Antibody mutations against a Streptomyces lipocalin-like domain-containing protein

Target sequence: MDDQTQYRLTLLSGGRMVMEGTWFDAAVADRKFRSWIGDYSGLKDTRIVLEEQAGPAGQWLVVKTWPQETGAQ

Starting antibody Fv, with its heavy chain (HC) and light chain (LC) each numbered sequentially: VH: QVQLQQWGAGLLKPSETLSLTCAVYGGSISGYSWSWIRQPPGKGLEWIGEISHSGRTDYNPSLKSRVTMSVDTSKNQFSLKVSSVTAADTAVYFCARFTDKEPGEEVWGKGTTVTVSS VL: QSVLTQPPSASGTPGQRVSISCSGSSSNIGHVFVWWYQQLPGTAPKLLIFNNNQRPSGVPDRFSGSKSGTSASLAISGLRSEDEADYYCAAVDLSSFQDVFGTGTKVTVL

Backbone model:
């Protein structure tokens, strides 16, 4: 297997993981991120997190979240 | 180790308001969301609702009109109220913490038995 | 309450393997993570399995979970008397946007 960047999308509701998907294509992952907002924002306390990992040994780094974190921290 | 201690009145008459409190020990209420779940005698678990440390609430739609939850960060506590109770509200009520940081580290209170008499 | 369907009971002798099914639909188990809870008599539920097949710290590896299609399964290998409890599956239902629990299975150790 090539050492390529993976993208992980996680849907959370109420502090629980609901589902997860992974892709190697950034554009596909970004389209899924946007589609999950439209499809699942009706869940209680929805969060959607997009992460990337450089190769299988790399750390998962947050690329973006929905809702966008404002005033957090 | 995070622990939850819960209390409240266990015997109510129909039409009264159920009021329960859950205190958080060994950790902070901030940064997490906090849940209430109930279990009628001999039946399964029913999710009631959730409140974030900032006060944002989500309730089970079947109960939403009668449920109010609150958080008091200064006391490290969160609370449940269920108005206009009937015999159908008789259950053991649990508080719990679920977390997206370490999903396997959820914590439950020991339960409070609530009986609604006739 | 929306339901995930479980057999009402299951039994085995010490050392045996017991499996508990959890039947859902494409709007829940078919798309989302499944969680399992153990509830010993008179106690709060305890998270046993999360994200289909992962165990929290402190849960023995004789407990395992799997998922296929719209069904999930909890397996208890090396059955012990302390495993006598009620077991519940749980998932989010994406059509109603609610958390749903299974109907529960009482495991008896003979």
């Amino acid at each position: 297997m090539d050492d390529q960047t993976q993208y992980r999308l996680t849907l959370l509701s109420g502090g629980r993981m609901v589902m997860e998907g992974t892709w190697f294509d950034a554009a596909v992952a970004d389209r899924k991120f946007r589609s999950w907002i439209g499809d699942y924002s009706g869940l209680k306390d929805t969060r959607i997190v997009l992460e990337e990992q450089a190769g299988p040994a790399g750390q998962w780094l947050v690329v973006k979240t929905w809702p966008q974190e404002t005033g957090a921290q | 180790q995070v622990q939850l201690q819960q209390w409240g009145a266990g015997l109510l008459k129909p039409s009264e308001t159920l009021s329960l409190t859950c205190a958080v020990y060994g950790g902070s209420i901030s940064g997490y969301s906090w849940s209430w779940i109930r279990q009628p005698p001999g039946k399964g678990l029913e999710w009631i609702g959730e409140i974030s440390h900032s006060g944002r609430t989500d309730y089970n739609p079947s109960l939403k009109s009668r449920v109010t939850m609150s958080v008091d960060t200064s006391k490290n506590q969160f609370s449940l109220k269920v108005s206009s109770v009937t015999a159908a509200d008789t259950a053991v009520y649990f508080c719990a913490r679920f977390t997206d940081k370490e999903p396997g580290e959820e914590v439950w209170g020991k339960g409070t038995t609530v009986t609604v008499s006739s | 309450q929306s339901v995930l369907t479980q057999p009402p009971s299951a039994s085995g002798t010490p050392g045996q393997r017991v499996s508990i099914s959890c039947s859902g639909s494409s709007s829940n188990i078919g798309h989302v993570f499944v969680w399992w809870y153990q509830q010993l008599p008179g106690t709060a539920p305890k998270l046993l399995i999360f994200n289909n097949n992962q165990r929290p710290s402190g849960v023995p590896d004789r407990f395992s979970g799997s998922k296929s299609g719209t069904s999930a399964s909890l397996a208890i290998s090396g059955l012990r008397s302390e495993d006598e409890a009620d077991y519940y599956c749980a998932a989010v239902d994406l059509s109603s946007f609610q958390d749903v629990f299974g109907t529960g299975t009482k495991v008896t150790v003979l």

All structures and binding outcomes here come from computed predictions rather than measurements.

1. Compare the HC D100N, LC H31K variant with the starting design: which is predicted to bind more tightly? Result: the variant, which becomes the working design. In CDR-H3, HC D100 contacts target L12 and G15 and forms a salt bridge with R47. The neutral asparagine instead lies against target R16 and M17, hydrogen bonding to the M17 backbone. LC position 31 stays at the fringe of the interface. Neither mutation can be credited alone.

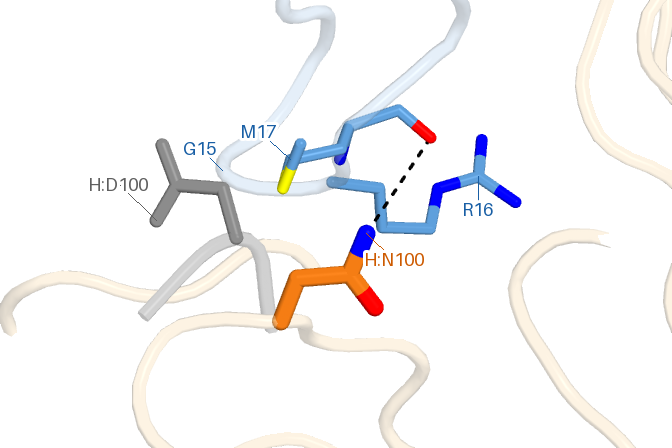
HC D100N near target G15, R16 and M17, with the old side chain gray, the new one orange and target residues blue. In every panel, a dashed line is a polar contact in that particular model; some don't hold up in repeat predictions, and the text doesn't count them.

2. How would you characterise the predicted impact of HC S33Y, HC R56N and LC D99I on the bound state? Result: it is destabilised. The tyrosine gains a hydrogen bond to target D45, but HC N56 loses touch with target K44. Isoleucine replaces the LC D99 salt bridge to target R16 with simple packing, plausibly leaving that charge poorly compensated.

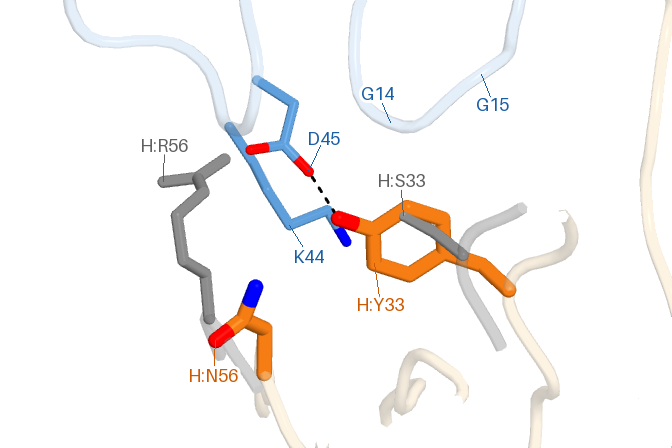
HC S33Y and R56N near target G14, K44 and D45.

3. Sort LC L94M with LC F97L into a predicted bin: stronger binder, weaker binder or no change? Result: weaker binder. Both CDR-L3 positions keep their partners among target M19, Y40, G42 and L43, and methionine adds V18. The contacts alone do not explain the decline.

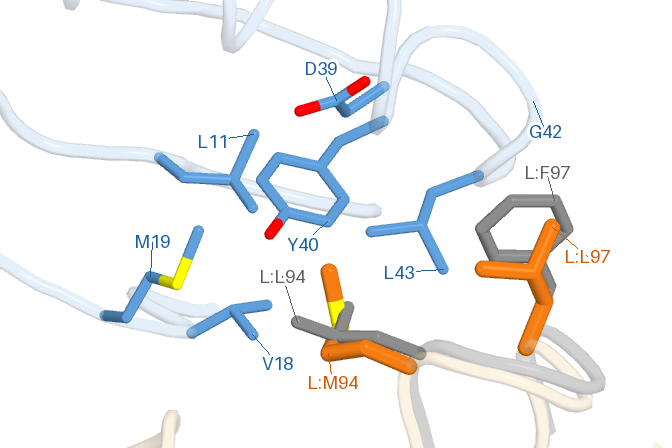
LC L94M and F97L near target V18, M19, Y40 and L43.

4. Which is predicted to bind more tightly, the LC L94I, LC F97Y variant or the working design? Result: the working design. Tyrosine adds a hydrogen bond to the target D39 backbone, but isoleucine keeps only target Y40, losing M19 and L43, perhaps because its branching fits less well. LC D99 also switches its salt bridge from target R16 to K44.

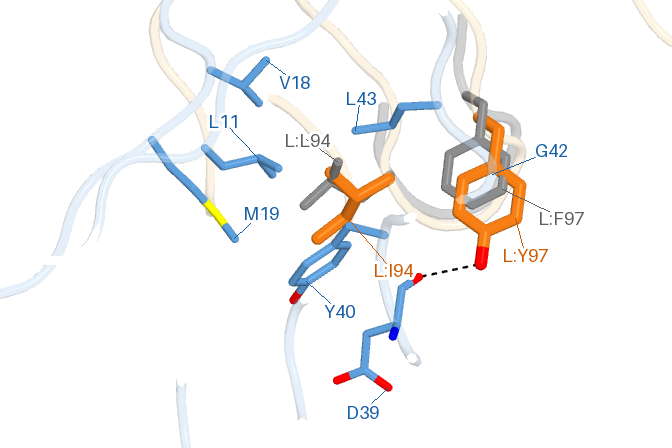
LC L94I and F97Y near target M19, D39, Y40 and L43.

5. How do LC F33V and LC N51W affect the modelled bound state? Result: it is destabilised. In CDR-L1, LC F33 spans the target strand from M17 to E20. Valine keeps the backbone hydrogen bond to target V18 but loses M19 and E20. Tryptophan's packing against target M17 apparently does not compensate.

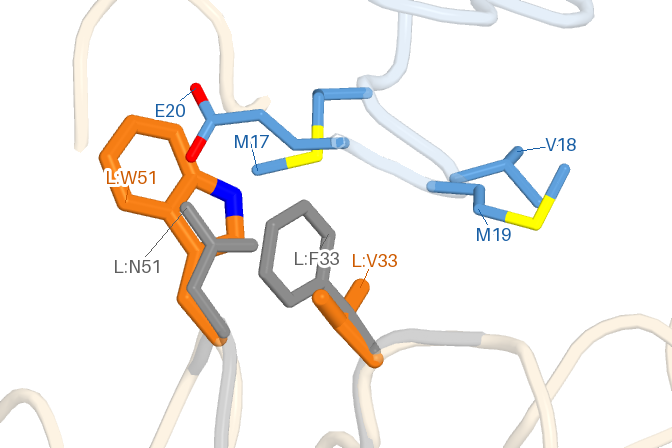
LC F33V and N51W beside target M17 to E20.

6. Is the HC N100F, LC F33L variant predicted to be a stronger binder, a weaker binder or unchanged? Result: weaker binder. Phenylalanine has no polar side-chain group, and the hydrogen bond to target M17 disappears. Leucine retains the backbone pairing with target V18 but loses E20. Either loss could contribute.

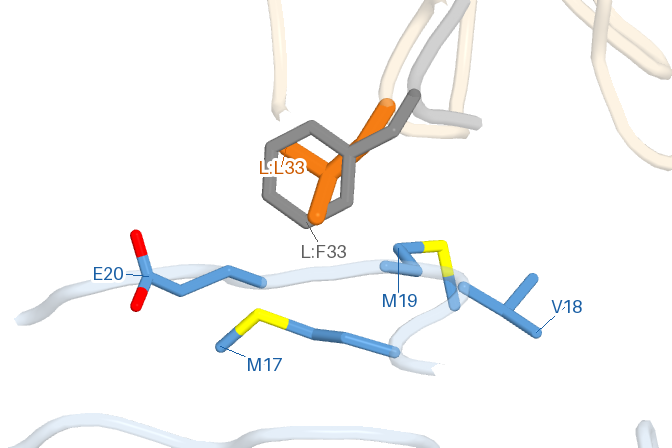
LC F33L beside target M17 to E20.

7. Compare the HC N100Y, LC D99S variant with the working design: which has the higher predicted affinity? Result: the working design. The mutations remove the side chains that hydrogen bond to target M17 and pair with target R16. The variant cannot be placed reliably on the target, so its new contacts are unknown.

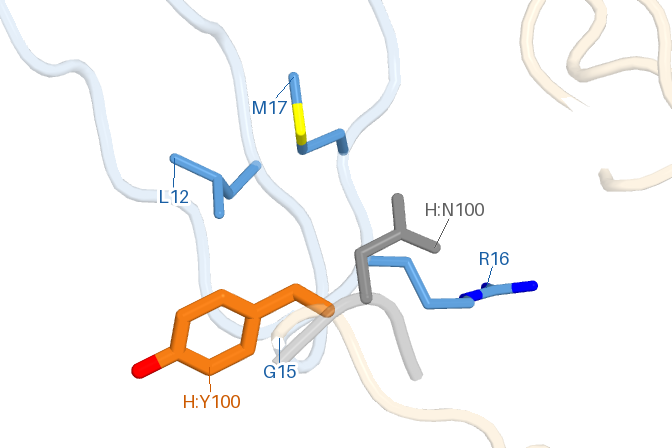
HC N100Y overlaid on the working design's pose, near target L12, G15, R16 and M17.

8. What do HC R56H and LC L94M do to the modelled bound state? Result: they destabilise it. Histidine still rests against target K44, and methionine meets target M19, Y40 and L43 as leucine does. These contacts offer no clear explanation.

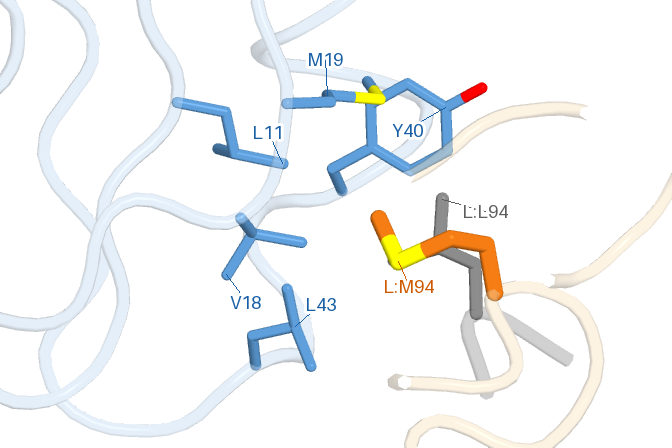
LC L94M near target M19, Y40 and L43.

9. Which predicted bin suits HC F98M, HC T99D and LC V32A together: stronger, weaker or no change? Result: essentially no change, so the working design stays. Methionine only grazes target R16, where phenylalanine packs, while aspartate gains contact with target G14. The smaller alanine still reaches target V18. Gains and losses may cancel.

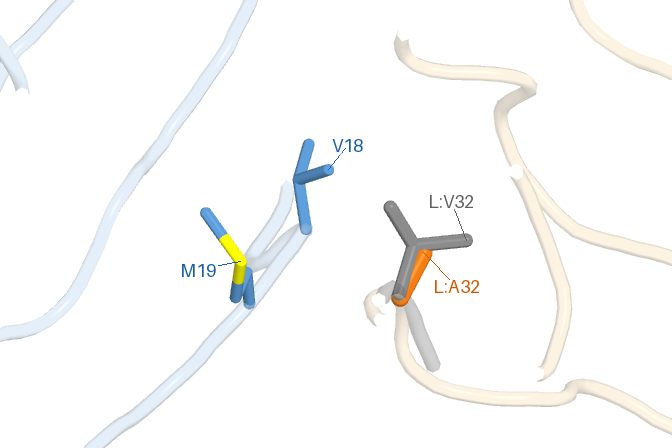
LC V32A near target V18 and M19.

10. Which should bind more tightly in the model, the HC S52Y, LC V32L variant or the working design? Result: the working design, by a wide margin. HC S52 skims target D45, and LC V32 sits against target V18. Larger side chains may crowd these spots, though no dependable pose emerges to show it.

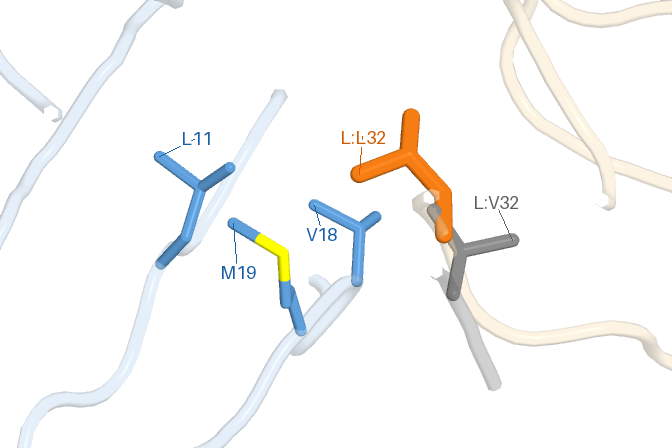
LC V32L near target L11, V18 and M19.

11. How would you characterise the predicted impact of HC D58E and LC F33K on the bound state? Result: it is greatly destabilised, and its geometry is uncertain. Lengthening HC D58 could disturb its salt bridge with target K44. Lysine puts a charge where the LC F33 ring covers target M17, V18 and M19, probably a poor match for those nonpolar residues.

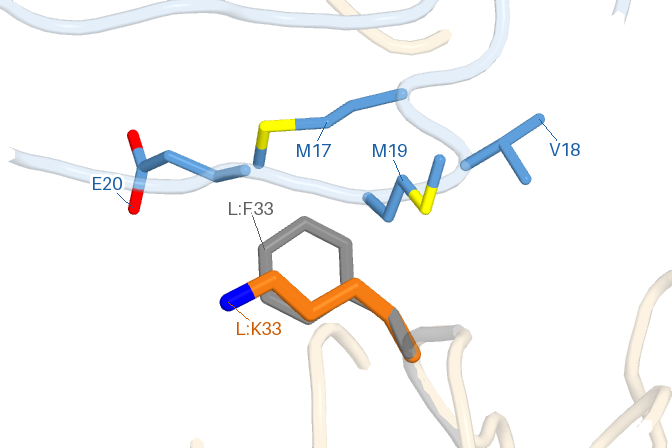
LC F33K beside target M17 to E20.

12. Sort LC L94F with LC F97W by predicted binding: stronger, weaker or no change? Result: weaker. Both positions keep their partners, with phenylalanine adding target V18 and tryptophan adding target Y40, while HC R56 loses target K44. Extra aromatic bulk seems to extend contact here without improving the fit.

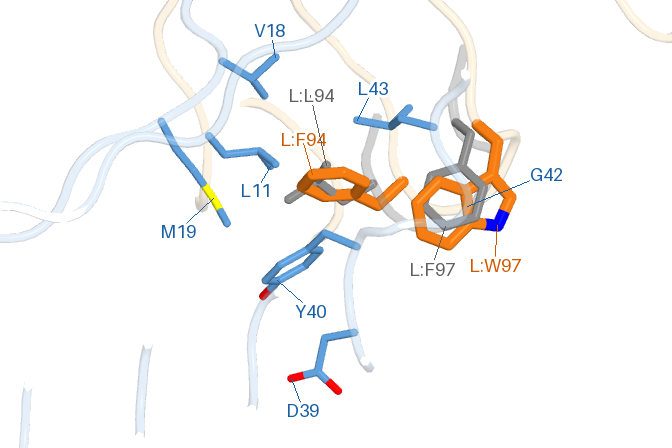
LC L94F and F97W near target V18, Y40, G42 and L43.

13. Compare the HC S33A, LC D99K variant with the working design: which is expected to bind more tightly? Result: the working design, by far. HC S33 only brushes target G14 and D45, whereas LC D99 forms a salt bridge with target R16. Repulsion from the reversed charge is a plausible cause, but the mutations come together and yield no trustworthy pose.

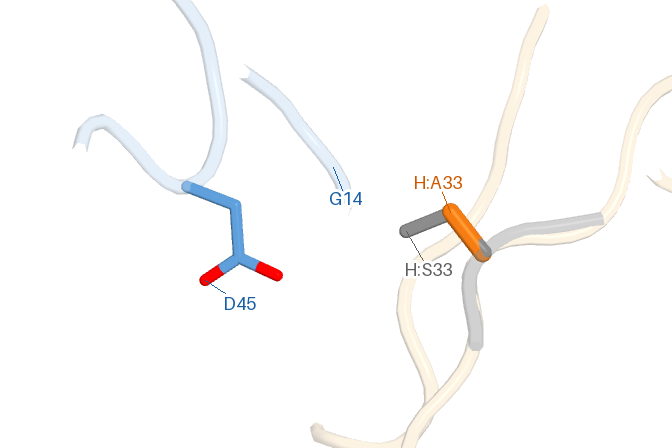
HC S33A overlaid on the working design's pose, near target G14 and D45.

14. How do HC R56E and LC F97K affect the modelled bound state? Result: it is stabilised, and both mutations join the working design. In CDR-H2, HC position 56 trades packing against target K44 for a hydrogen bond to the target D45 backbone, despite the like charges. Lysine keeps phenylalanine's contact with target L43 and hydrogen bonds to the target G42 backbone. Either new bond may help.

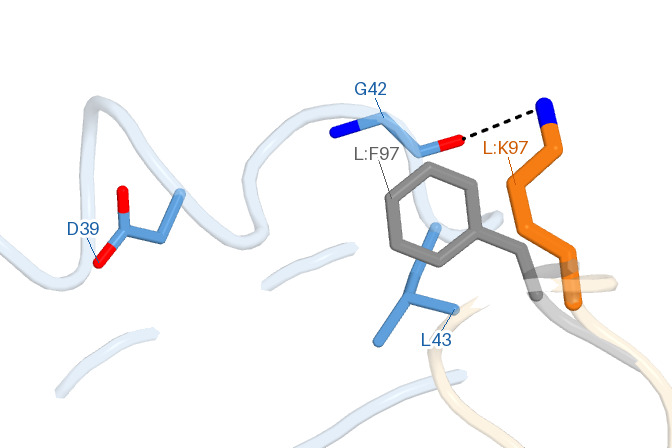
LC F97K near target D39, G42 and L43.

15. Is LC F33M with LC L94I predicted to give a stronger binder, a weaker binder or no change? Result: a much weaker binder. The mutations replace the ring lying along target M17 to E20 and reshape the side chain touching target Y40. Flexible methionine may substitute poorly for a flat ring, but the complex is too uncertain to tell.

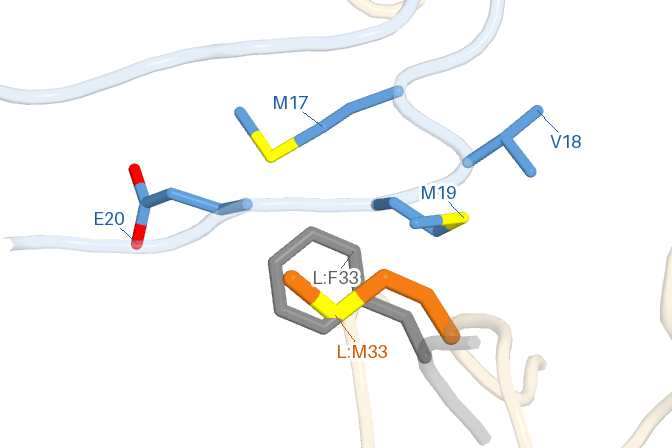
LC F33M beside target M17 to E20.

16. Which has the higher predicted affinity, the HC S33Y, HC E56R variant or the working design? Result: the working design. In CDR-H1, tyrosine exchanges serine's hydrogen bond to the target G14 backbone for one to D45, and arginine forms a salt bridge with that same aspartate. However, HC E50 and HC D58 lose their salt bridges to target K44, which may outweigh those gains.

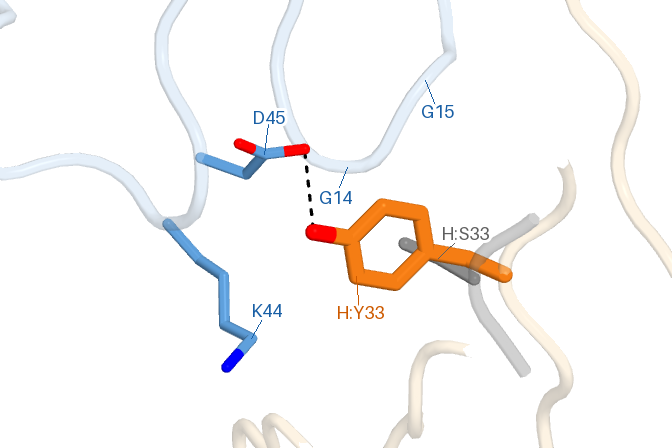
HC S33Y near target G14, G15, K44 and D45.

17. What is the predicted impact of HC E50W and LC V32W on the bound state? Result: it is greatly destabilised. HC E50W removes an acidic partner of target K44, and LC V32W puts a bulky ring where valine meets target V18. Lost charge pairing and crowding are both plausible, with no reliable structure to separate them.

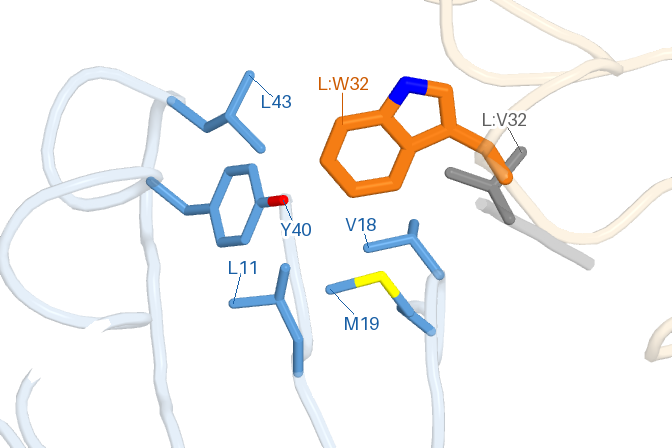
LC V32W near target V18, M19, Y40 and L43.

18. Sort HC S33Y, HC E56R and HC E102P together into a predicted bin: stronger binder, weaker binder or no change? Result: stronger binder, and all three are kept. Tyrosine and arginine engage target D45 as in trial 16, so the proline makes the difference in this combination. Neither it nor the glutamate it replaces makes steady target contact, suggesting an effect on CDR-H3 shape. The pose shifts: HC F98 moves from target R16 to G15, and HC W47 meets target K44. HC E50 keeps its salt bridge with target K44 and gains a hydrogen bond to the G15 backbone, although HC D58 loses its salt bridge.

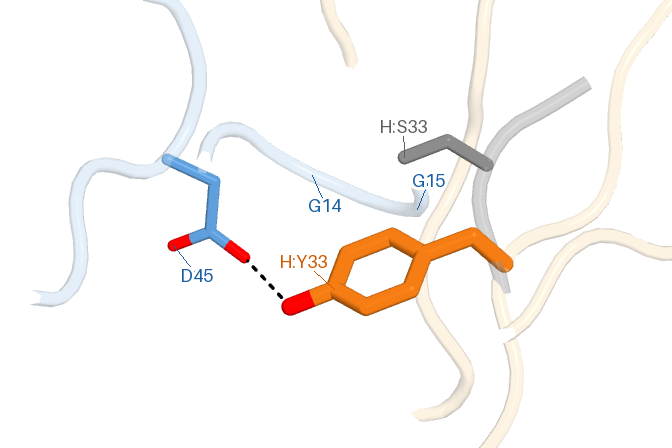
HC S33Y near target G14, G15 and D45.

The best design overall comes from trial 18 and is predicted to bind far better than the start, with a confidently modelled interface. It carries HC S33Y, D100N and E102P with LC H31K and F97K, while HC position 56 is back to arginine.

Final sequence: VH: QVQLQQWGAGLLKPSETLSLTCAVYGGSISGYYWSWIRQPPGKGLEWIGEISHSGRTDYNPSLKSRVTMSVDTSKNQFSLKVSSVTAADTAVYFCARFTNKPPGEEVWGKGTTVTVSS VL: QSVLTQPPSASGTPGQRVSISCSGSSSNIGKVFVWWYQQLPGTAPKLLIFNNNQRPSGVPDRFSGSKSGTSASLAISGLRSEDEADYYCAAVDLSSKQDVFGTGTKVTVL

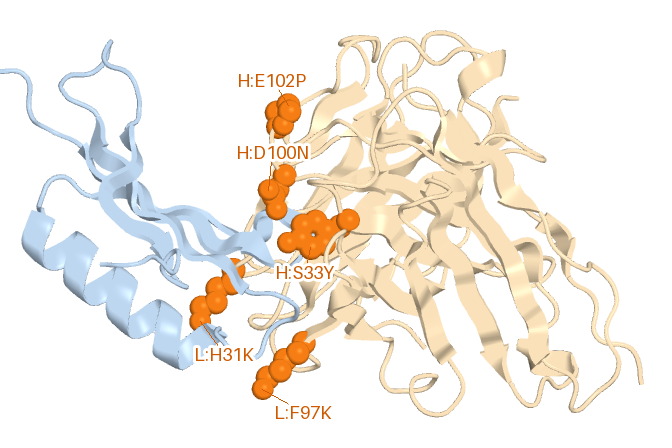
The final complex, with the target pale blue, the binder pale orange and side chains that differ from the start as orange spheres.

Along the target's R16 to E20 strand, the predictions favor an aromatic LC F33 that pairs its backbone with target V18, a small side chain at LC position 32, and an acidic LC D99 opposite target R16, supported by LC W35, LC Y37 and HC E106. Near target Y40 and L43, they favor leucine at LC position 94 and accept lysine at LC position 97.

At the target loops, they favor an acidic HC E50 for K44 and a compact, polar HC N100 near G14. HC Y33 and HC R56 suit target D45 when HC P102 accompanies them. Because the mutations come in groups, these preferences are inferences, but the predictions argue against removing the LC F33 ring, neutralising or reversing LC D99, reshaping LC L94, or adding bulk at LC V32, HC E50 or HC S52.